Reshaping a nanobody against protein Gp38

The target is protein Gp38: MAGWVAGRMANAISIYANGGWFGIPNGWVADSCGIVSVHAEAVGGGGDLDAELYVNGTLESGHHAGNAGSWGASSLVGAGATVSFSIGKGSLNHFQFRRMQ

The starting nanobody, numbered sequentially rather than by an antibody scheme: QVQLVESGGGMVQPGGSLRLSCAASGFTFSSYFMSWVRRAPGKGPEWVSTIDGRTGTTSYADSVKGRFTISRDNAKNTLYLQMNSLKPEDTALYYCTALEYPYGSYVQNIRHYWGQGTQVTVSS

In silico complex, binder last:
């Protein structure tokens, strides 16, 4: 793993610095422990962005403001977790998952 | 450059309490999603709890809700996990992690850092 076993606990270990991300549908149930990421941006001239990330039906992170260009959130989730997003105003850029080893 | 150092683990009887700490350096907490992840012997990683560094919003695995509390002290750049009503199944190596927010459309830049872990053992 990029976070190498021997000495893996010296400075912080990056397990994945790139790659391994794949798109998931809204309401996806995680098949492993891993990282969910969502990113959205304001569309049109209004600049409003109304977006949320949910894990197991509980709000994990959200953004509700005018004058916003974009917003993103990432979270670690466990196997079996349901992940979803809500966008009231704005446009989704990505909703992706990366498995942990 | 980024460092995460966990402490506060130990041996405790069922029903007991422990408080884990994670001293962070090399980044600003408000830019990261901070989490606790644990690994029990012979098992893969299990997510425990997350706090959003920007908003303070917290979340918990069902197995720990009501017993564990994640918190932070931004002045000390330290993450905490208060663990109460401990059970034998909570025995594990507990890791502090720091996950970057996605600030662009592409996910390739998201970094995920881990500490070395602190052992928690719950047994009679």
């Amino acid at each position: 793993m990029a976070g190498w076993v021997a000495g893996r606990m010296a400075n912080a270990i990056s397990i994945y610095a790139n790659g391994g991300w794949f798109g998931i549908p809204n309401g996806w149930v995680a098949d492993s422990c891993g990282i969910v990421s969502v990113h959205a941006e304001a569309v049109g001239g209004g600049g409003d962005l109304d977006a949320e990330l949910y894990v197991n039906g509980t709000l994990e992170s959200g953004h509700h403001a005018g004058n916003a260009g974009s917003w993103g959130a990432s979270s670690l989730v466990g196997a079996g977790a349901t992940v979803s997003f809500s966008i009231g105003k704005g446009s989704l850029n990505h909703f992706q998952f990366r498995r942990m080893q | 450059q980024v460092q995460l150092v966990e402490s506060g683990g130990g041996m405790v009887q069922p029903g007991g309490s422990l408080r884990l700490s994670c001293a962070a350096s090399g980044f600003t907490f408000s830019s990261y999603f901070m989490s606790w992840v644990r690994r029990a012997p012979g098992k893969g990683p299990e997510w425990v709890s997350t706090i959003d560094g920007r908003t303070g919003t917290t979340s918990y695995a069902d197995s720990v809700k009501g017993r564990f509390t994640i918190s932070r002290d931004n002045a000390k750049n330290t993450l905490y996990l208060q663990m109460n009503s401990l059970k034998p199944e909570d025995t594990a190596l507990y890791y502090c992690t720091a996950l970057e927010y996605p600030y662009g459309s592409y996910v390739q830049n998201i970094r995920h850092y881990w500490g070395q872990g602190t052992q928690v053992t719950v047994s009679s």

All structures and changes in binding described here come from computation, not experiment.

What does Y103M/Y113R do to the starting design, our first reference? In the binder's CDR3 loop, Tyr103 grazes target His39 and Tyr113 rests against target Ala12. The variant ranks lower and is set aside. It cannot be placed reliably on the target, so contacts offer no explanation.

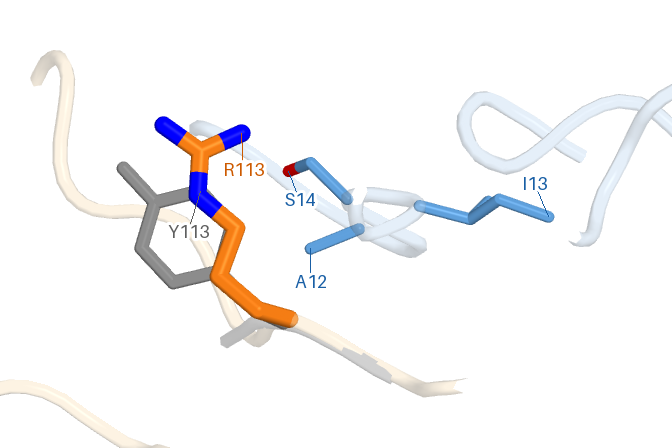
Y113R overlaid on the earlier pose, with the old side chain gray, the new one orange, and target Ala12, Ile13 and Ser14 blue. Throughout, dashed lines are the polar contacts of just the one model drawn; the text counts only contacts that most of the models share.

How does T50Y/V107H fare? Thr50, in CDR2, lightly contacts target Glu60, Ser75 and Leu76, while Val107, in CDR3, sits against target Trp21, His94 and Gln96. The pair is predicted to be deleterious. Again no trustworthy pose emerges, so crowding by the larger side chains is only a guess.

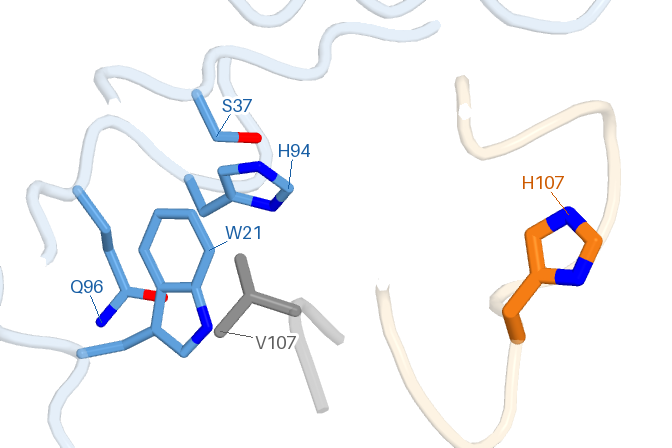
V107H overlaid on the earlier pose, near target Trp21, His94 and Gln96.

What follows from T57R/H112L? Thr57, in CDR2, touches target Glu60, and His112, in CDR3, lies against target Ile35 and Leu76. The modelled interface improves, and this design becomes the reference. Leu112 meets target Ile35 and Met100, nonpolar neighbors that plausibly suit leucine better than histidine. Arg57 only brushes Glu60, and binder Arg54 and Ser59 lose their hydrogen bonds to the target. This round alone cannot divide the credit.

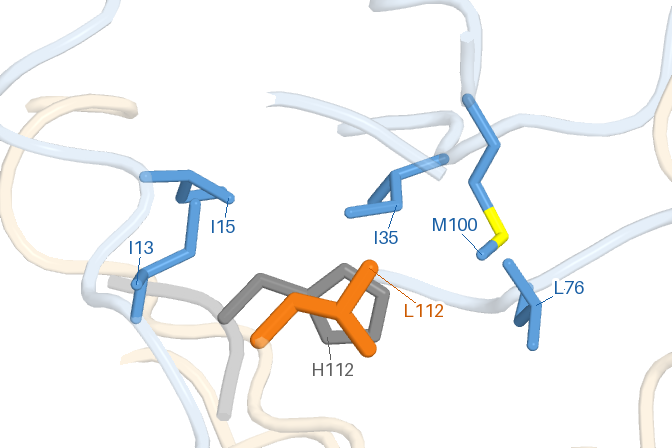
H112L among target Ile13, Ile35, Leu76 and Met100.

Does S105I/L112I make a difference? Ser105, in CDR3, currently touches target His39, and Leu112 touches target Ile35 and Met100. The design ranks lower. Ile105 contacts target Asn93 and hydrogen-bonds through its backbone to target His94, while Ile112 keeps Ile35 but loses Met100. Isoleucine branches closer to the backbone than leucine and may fit less well at either position.

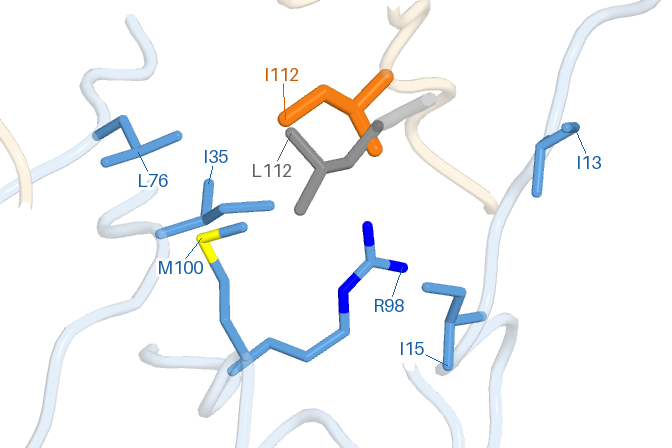
L112I with target Ile35, Leu76 and Met100.

What happens when I110A shortens a CDR3 side chain that leans on target Trp21? The replacement is predicted to be neutral and is not kept. Ala110 only skims target Tyr16 and Ser74, but binder Gln108 takes up contact with Trp21, and binder Tyr101 gains a hydrogen bond to target Ser61. The loop may compensate by rearranging.

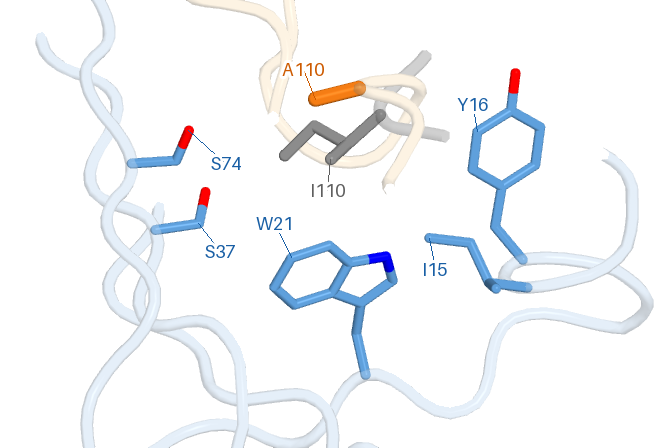
I110A near target Tyr16, Trp21 and Ser74.

Where does S105L/Y113W leave the design? Binder Ser105 touches target His39, and Tyr113 now has only faint contact with target Ala12 and Ile13. The variant ranks higher, and both replacements enter the reference. Leu105 stays against His39, while Trp113 spreads over target Met9, Ala12 and Ser14, and binder Gln1 also reaches Met9. The broader indole ring may cover this stretch of the target more fully.

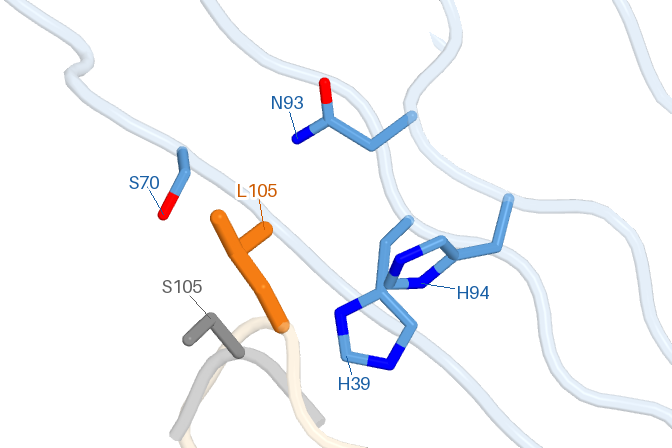
S105L beside target His39, Ser70, Asn93 and His94.

What if L105S alone reverses the replacement beside target His39? The ranking is essentially unchanged, and the reference keeps Leu105. Serine makes only glancing contact with target His39 and His94, so leucine seems to add little in this pose. That points to Trp113 as the source of the previous gain.

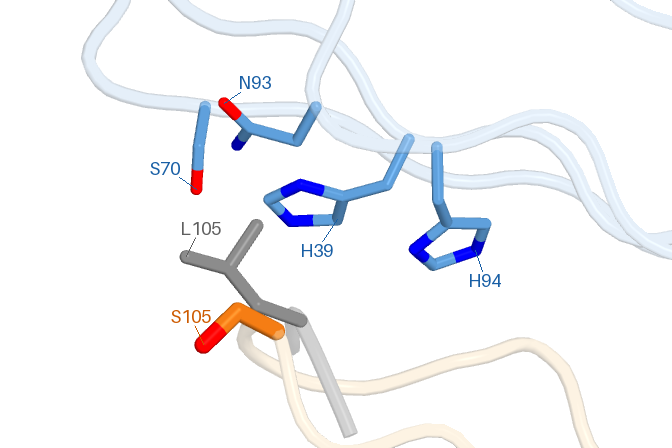
L105S beside target His39 and His94.

How does the interface respond to L112W? Binder Leu112 nestles against target Ile15, Ile35 and Met100, and its backbone hydrogen-bonds to that of Ile15. The modelled interface deteriorates sharply. Trp112 keeps Ile35 and Met100 and reaches target Tyr16, but loses Ile15, hydrogen bond included. Tryptophan is probably too bulky to sit as leucine does.

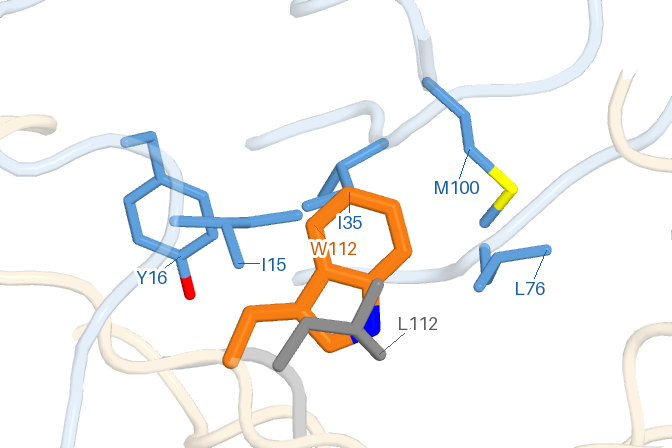
L112W among target Ile15, Tyr16, Ile35 and Met100.

What comes of Y106F/W113Q? Tyr106, in CDR3, has no lasting target contact, whereas Trp113 covers target Met9, Ala12 and Ser14. The pair is computed to be neutral, so the reference stands. Neither new residue holds a contact, and the pose shifts. The contacts do not explain why losing tryptophan costs so little, but it appears dispensable in this combination.

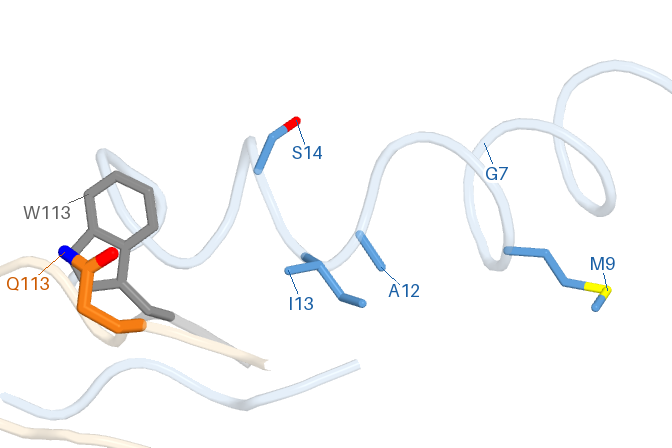
W113Q near target Met9, Ala12 and Ser14.

How does R57N/L105T compare? Binder Arg57 hydrogen-bonds to the backbone of target Glu60, and Leu105 lies against target His39. This combination is computed to be unfavorable. In a shifted pose, Asn57 touches target Leu59 and Glu60 without that bond, and Thr105 moves to target Asn93 and His94. Losing a long, positive side chain near the glutamate may matter, though the two effects cannot be separated.

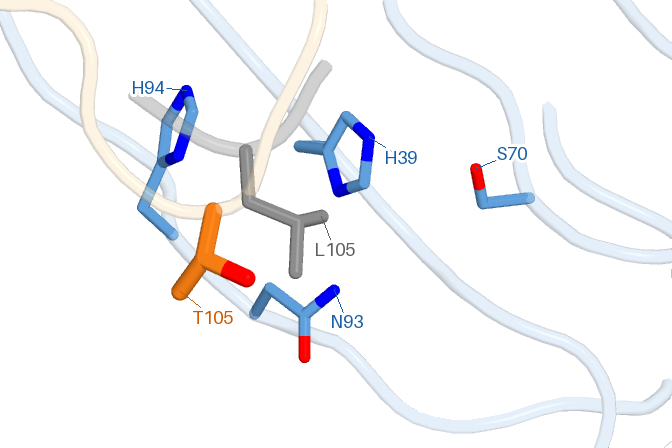
L105T with target His39, Asn93 and His94.

What does the charge reversal D52R do in CDR2, where Asp52 scarcely reaches target Glu60? It is predicted to be beneficial and joins the reference. Arg52 lies along Glu60 and forms a salt bridge with it, probably turning repulsion into attraction. The pose also shifts, giving binder Leu105 a backbone hydrogen bond to target His39 and contact with target Ser70 and Trp71, which may contribute too.

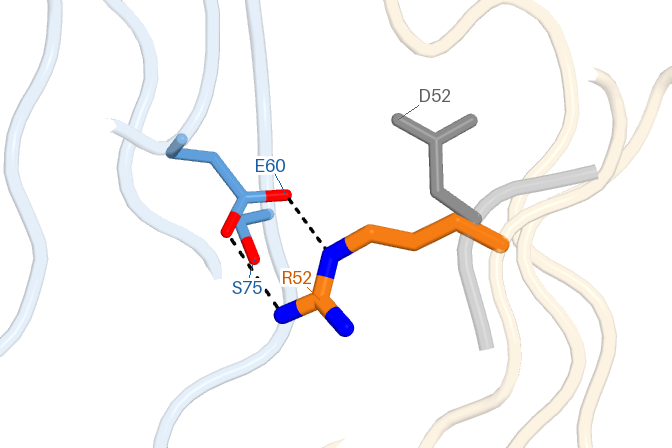
D52R with target Glu60 and Ser75.

What is the effect of L112H, which restores the starting residue where leucine now meets target Ile13, Ile35 and Met100? The design ranks lower. His112 retains Ile35 and Met100 but gives up Ile13. As a lone replacement, it supports the idea that this hydrophobic patch prefers leucine to a polar ring.

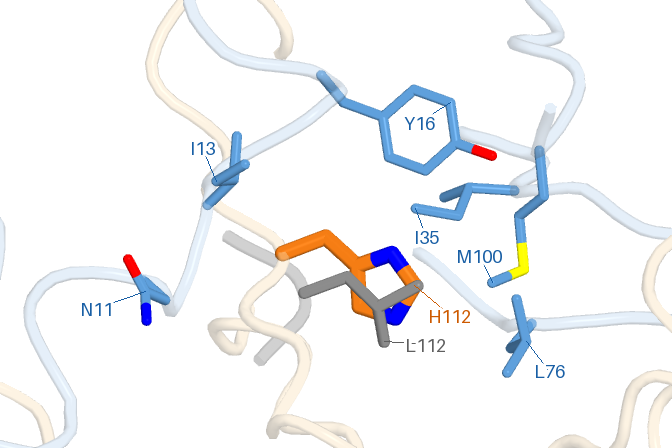
L112H among target Ile13, Ile35 and Met100.

How does R52N/I110Q turn out? Binder Arg52 forms its salt bridge with target Glu60, and Ile110 rests on target Trp21. The pair is predicted to be strongly deleterious. Asn52 hardly reaches Glu60, and binder Arg57 loses its own salt bridge and hydrogen bond there. Gln110 trades Trp21 for a hydrogen bond to target Ser74. Since alanine was tolerated at 110, the lost charge pairing is the likelier cause, although glutamine may carry its own cost.

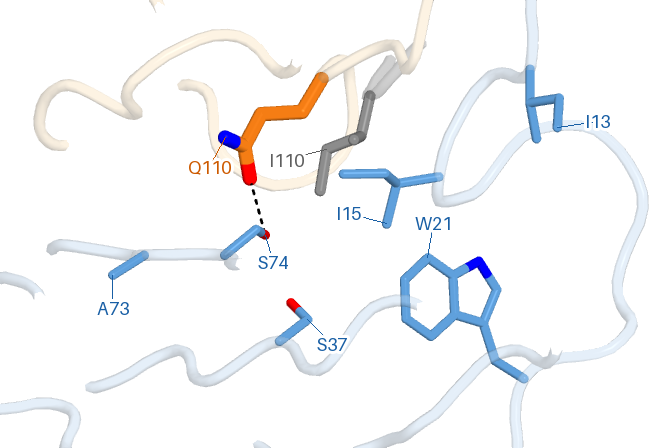
I110Q near target Trp21 and Ser74.

What about the double reversion L105S/L112H? Binder Leu105 contacts target His39, Ser70 and Trp71, while Leu112 contacts target Ile13, Ile35 and Met100. The modelled interface deteriorates. The pose moves, Ser105 keeps only a light touch on His39, and His112 again loses Ile13. Histidine was unfavorable alone, so serine need not be responsible.

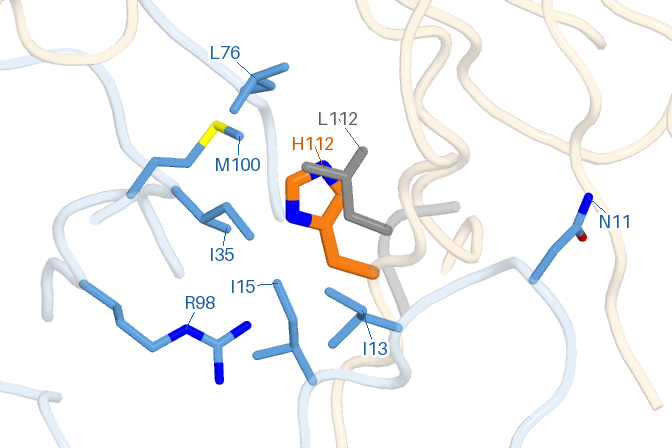
L112H with target Ile13, Ile35, Leu76 and Met100.

What do the aromatic rings of T97W/L105F bring? Thr97, at the start of CDR3, grazes target Leu76 and Met100, and Leu105 meets target His39, Ser70 and Trp71. The result is computed to be unfavorable. Trp97 presses closer to both neighbors, and Phe105 adds target Gly72 but loses the backbone hydrogen bond to His39. Binder Val37 and Leu99 lose target Met100 and Ile35, respectively, suggesting that the added bulk displaces existing contacts.

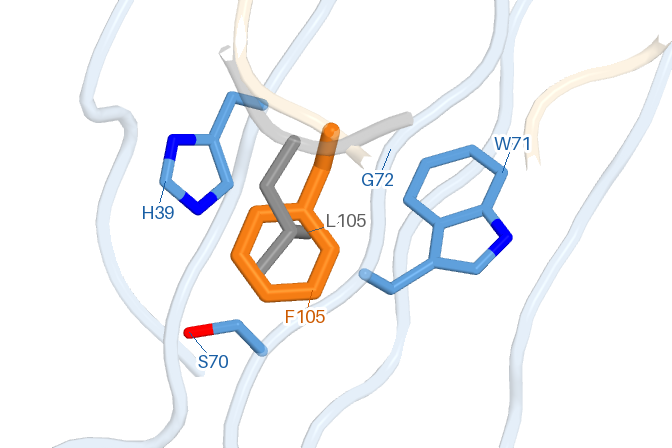
L105F beside target His39, Ser70, Trp71 and Gly72.

Where does T50V/Y103N land? Binder Thr50 brushes target Leu76, and Tyr103 now lies against target Ala73. The variant ranks far lower. Neither new residue keeps a consistent target contact, and binder Leu105 loses target His39 and Ser70. The tyrosine ring may help position CDR3, but Val50 could share the blame.

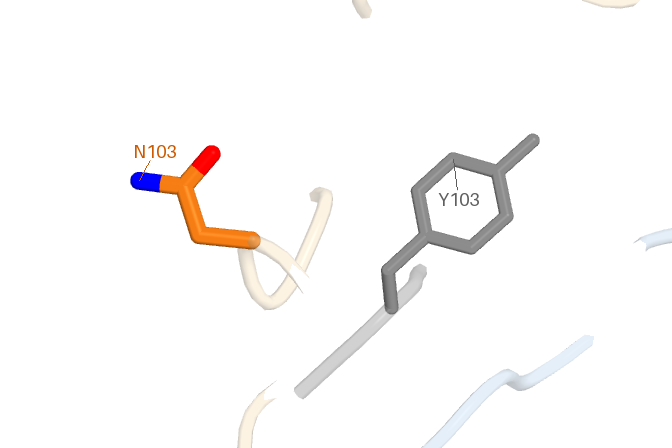
Y103N with the old binder overlaid on the new pose and no target residue near enough to draw.

What changes with Y101Q/Y103W? In CDR3, Tyr101 just reaches target Ser74, and Tyr103 touches target Ala73. The modelled interface holds about level, and the reference stays. Gln101 skims both residues, while Trp103 has no persistent contact. Binder Leu105 loses target His39 here too, so that loss alone is unlikely to explain the previous round. An aromatic ring at 103 may matter more than its contact with Ala73.

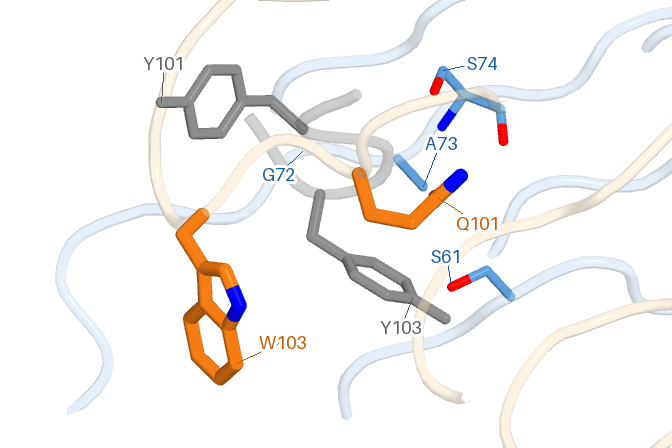
Y101Q/Y103W near target Ser61, Gly72, Ala73 and Ser74.

The best design overall carries D52R/T57R/S105L/H112L/Y113W. It ranks far higher than the start, and its interface is predicted with confidence.

Its sequence is: QVQLVESGGGMVQPGGSLRLSCAASGFTFSSYFMSWVRRAPGKGPEWVSTIRGRTGRTSYADSVKGRFTISRDNAKNTLYLQMNSLKPEDTALYYCTALEYPYGLYVQNIRLWWGQGTQVTVSS

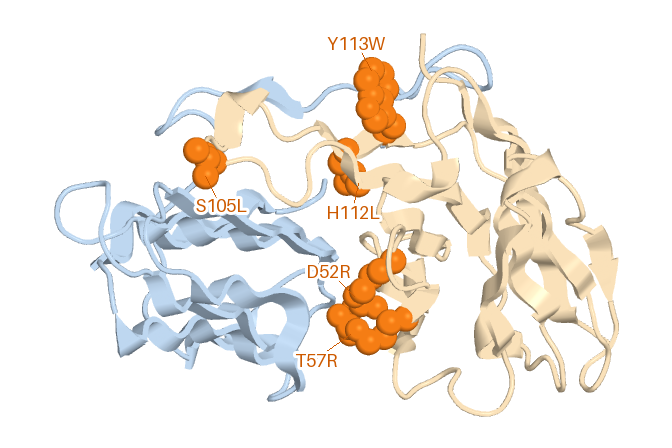
The final complex, with the target pale blue, the binder pale orange and the replaced side chains as orange spheres.

Against Gp38, the predictions favor positive charge in CDR2 facing target Glu60: arginine at binder position 52 and, less certainly, at 57. They also favor leucine at 112, against target Ile13, Ile35 and Met100. Tryptophan at 113 appears helpful but not essential, and the support for leucine at 105 and an aromatic ring at 103 is more tentative.

The modelled interface also rests on nonpolar binder residues that remain from the start: Pro45 and Trp47 against target Met100 and Leu76, respectively, Leu99 against target Ile35, Val107 and Ile110 against target Trp21, and Trp114 against target Ile13. The predictions disfavor aspartate at 52 and histidine or, especially, tryptophan at 112. Paired replacements further caution against asparagine at 52, 57 or 103, isoleucine at 112, and large rings at 97 and 105 together.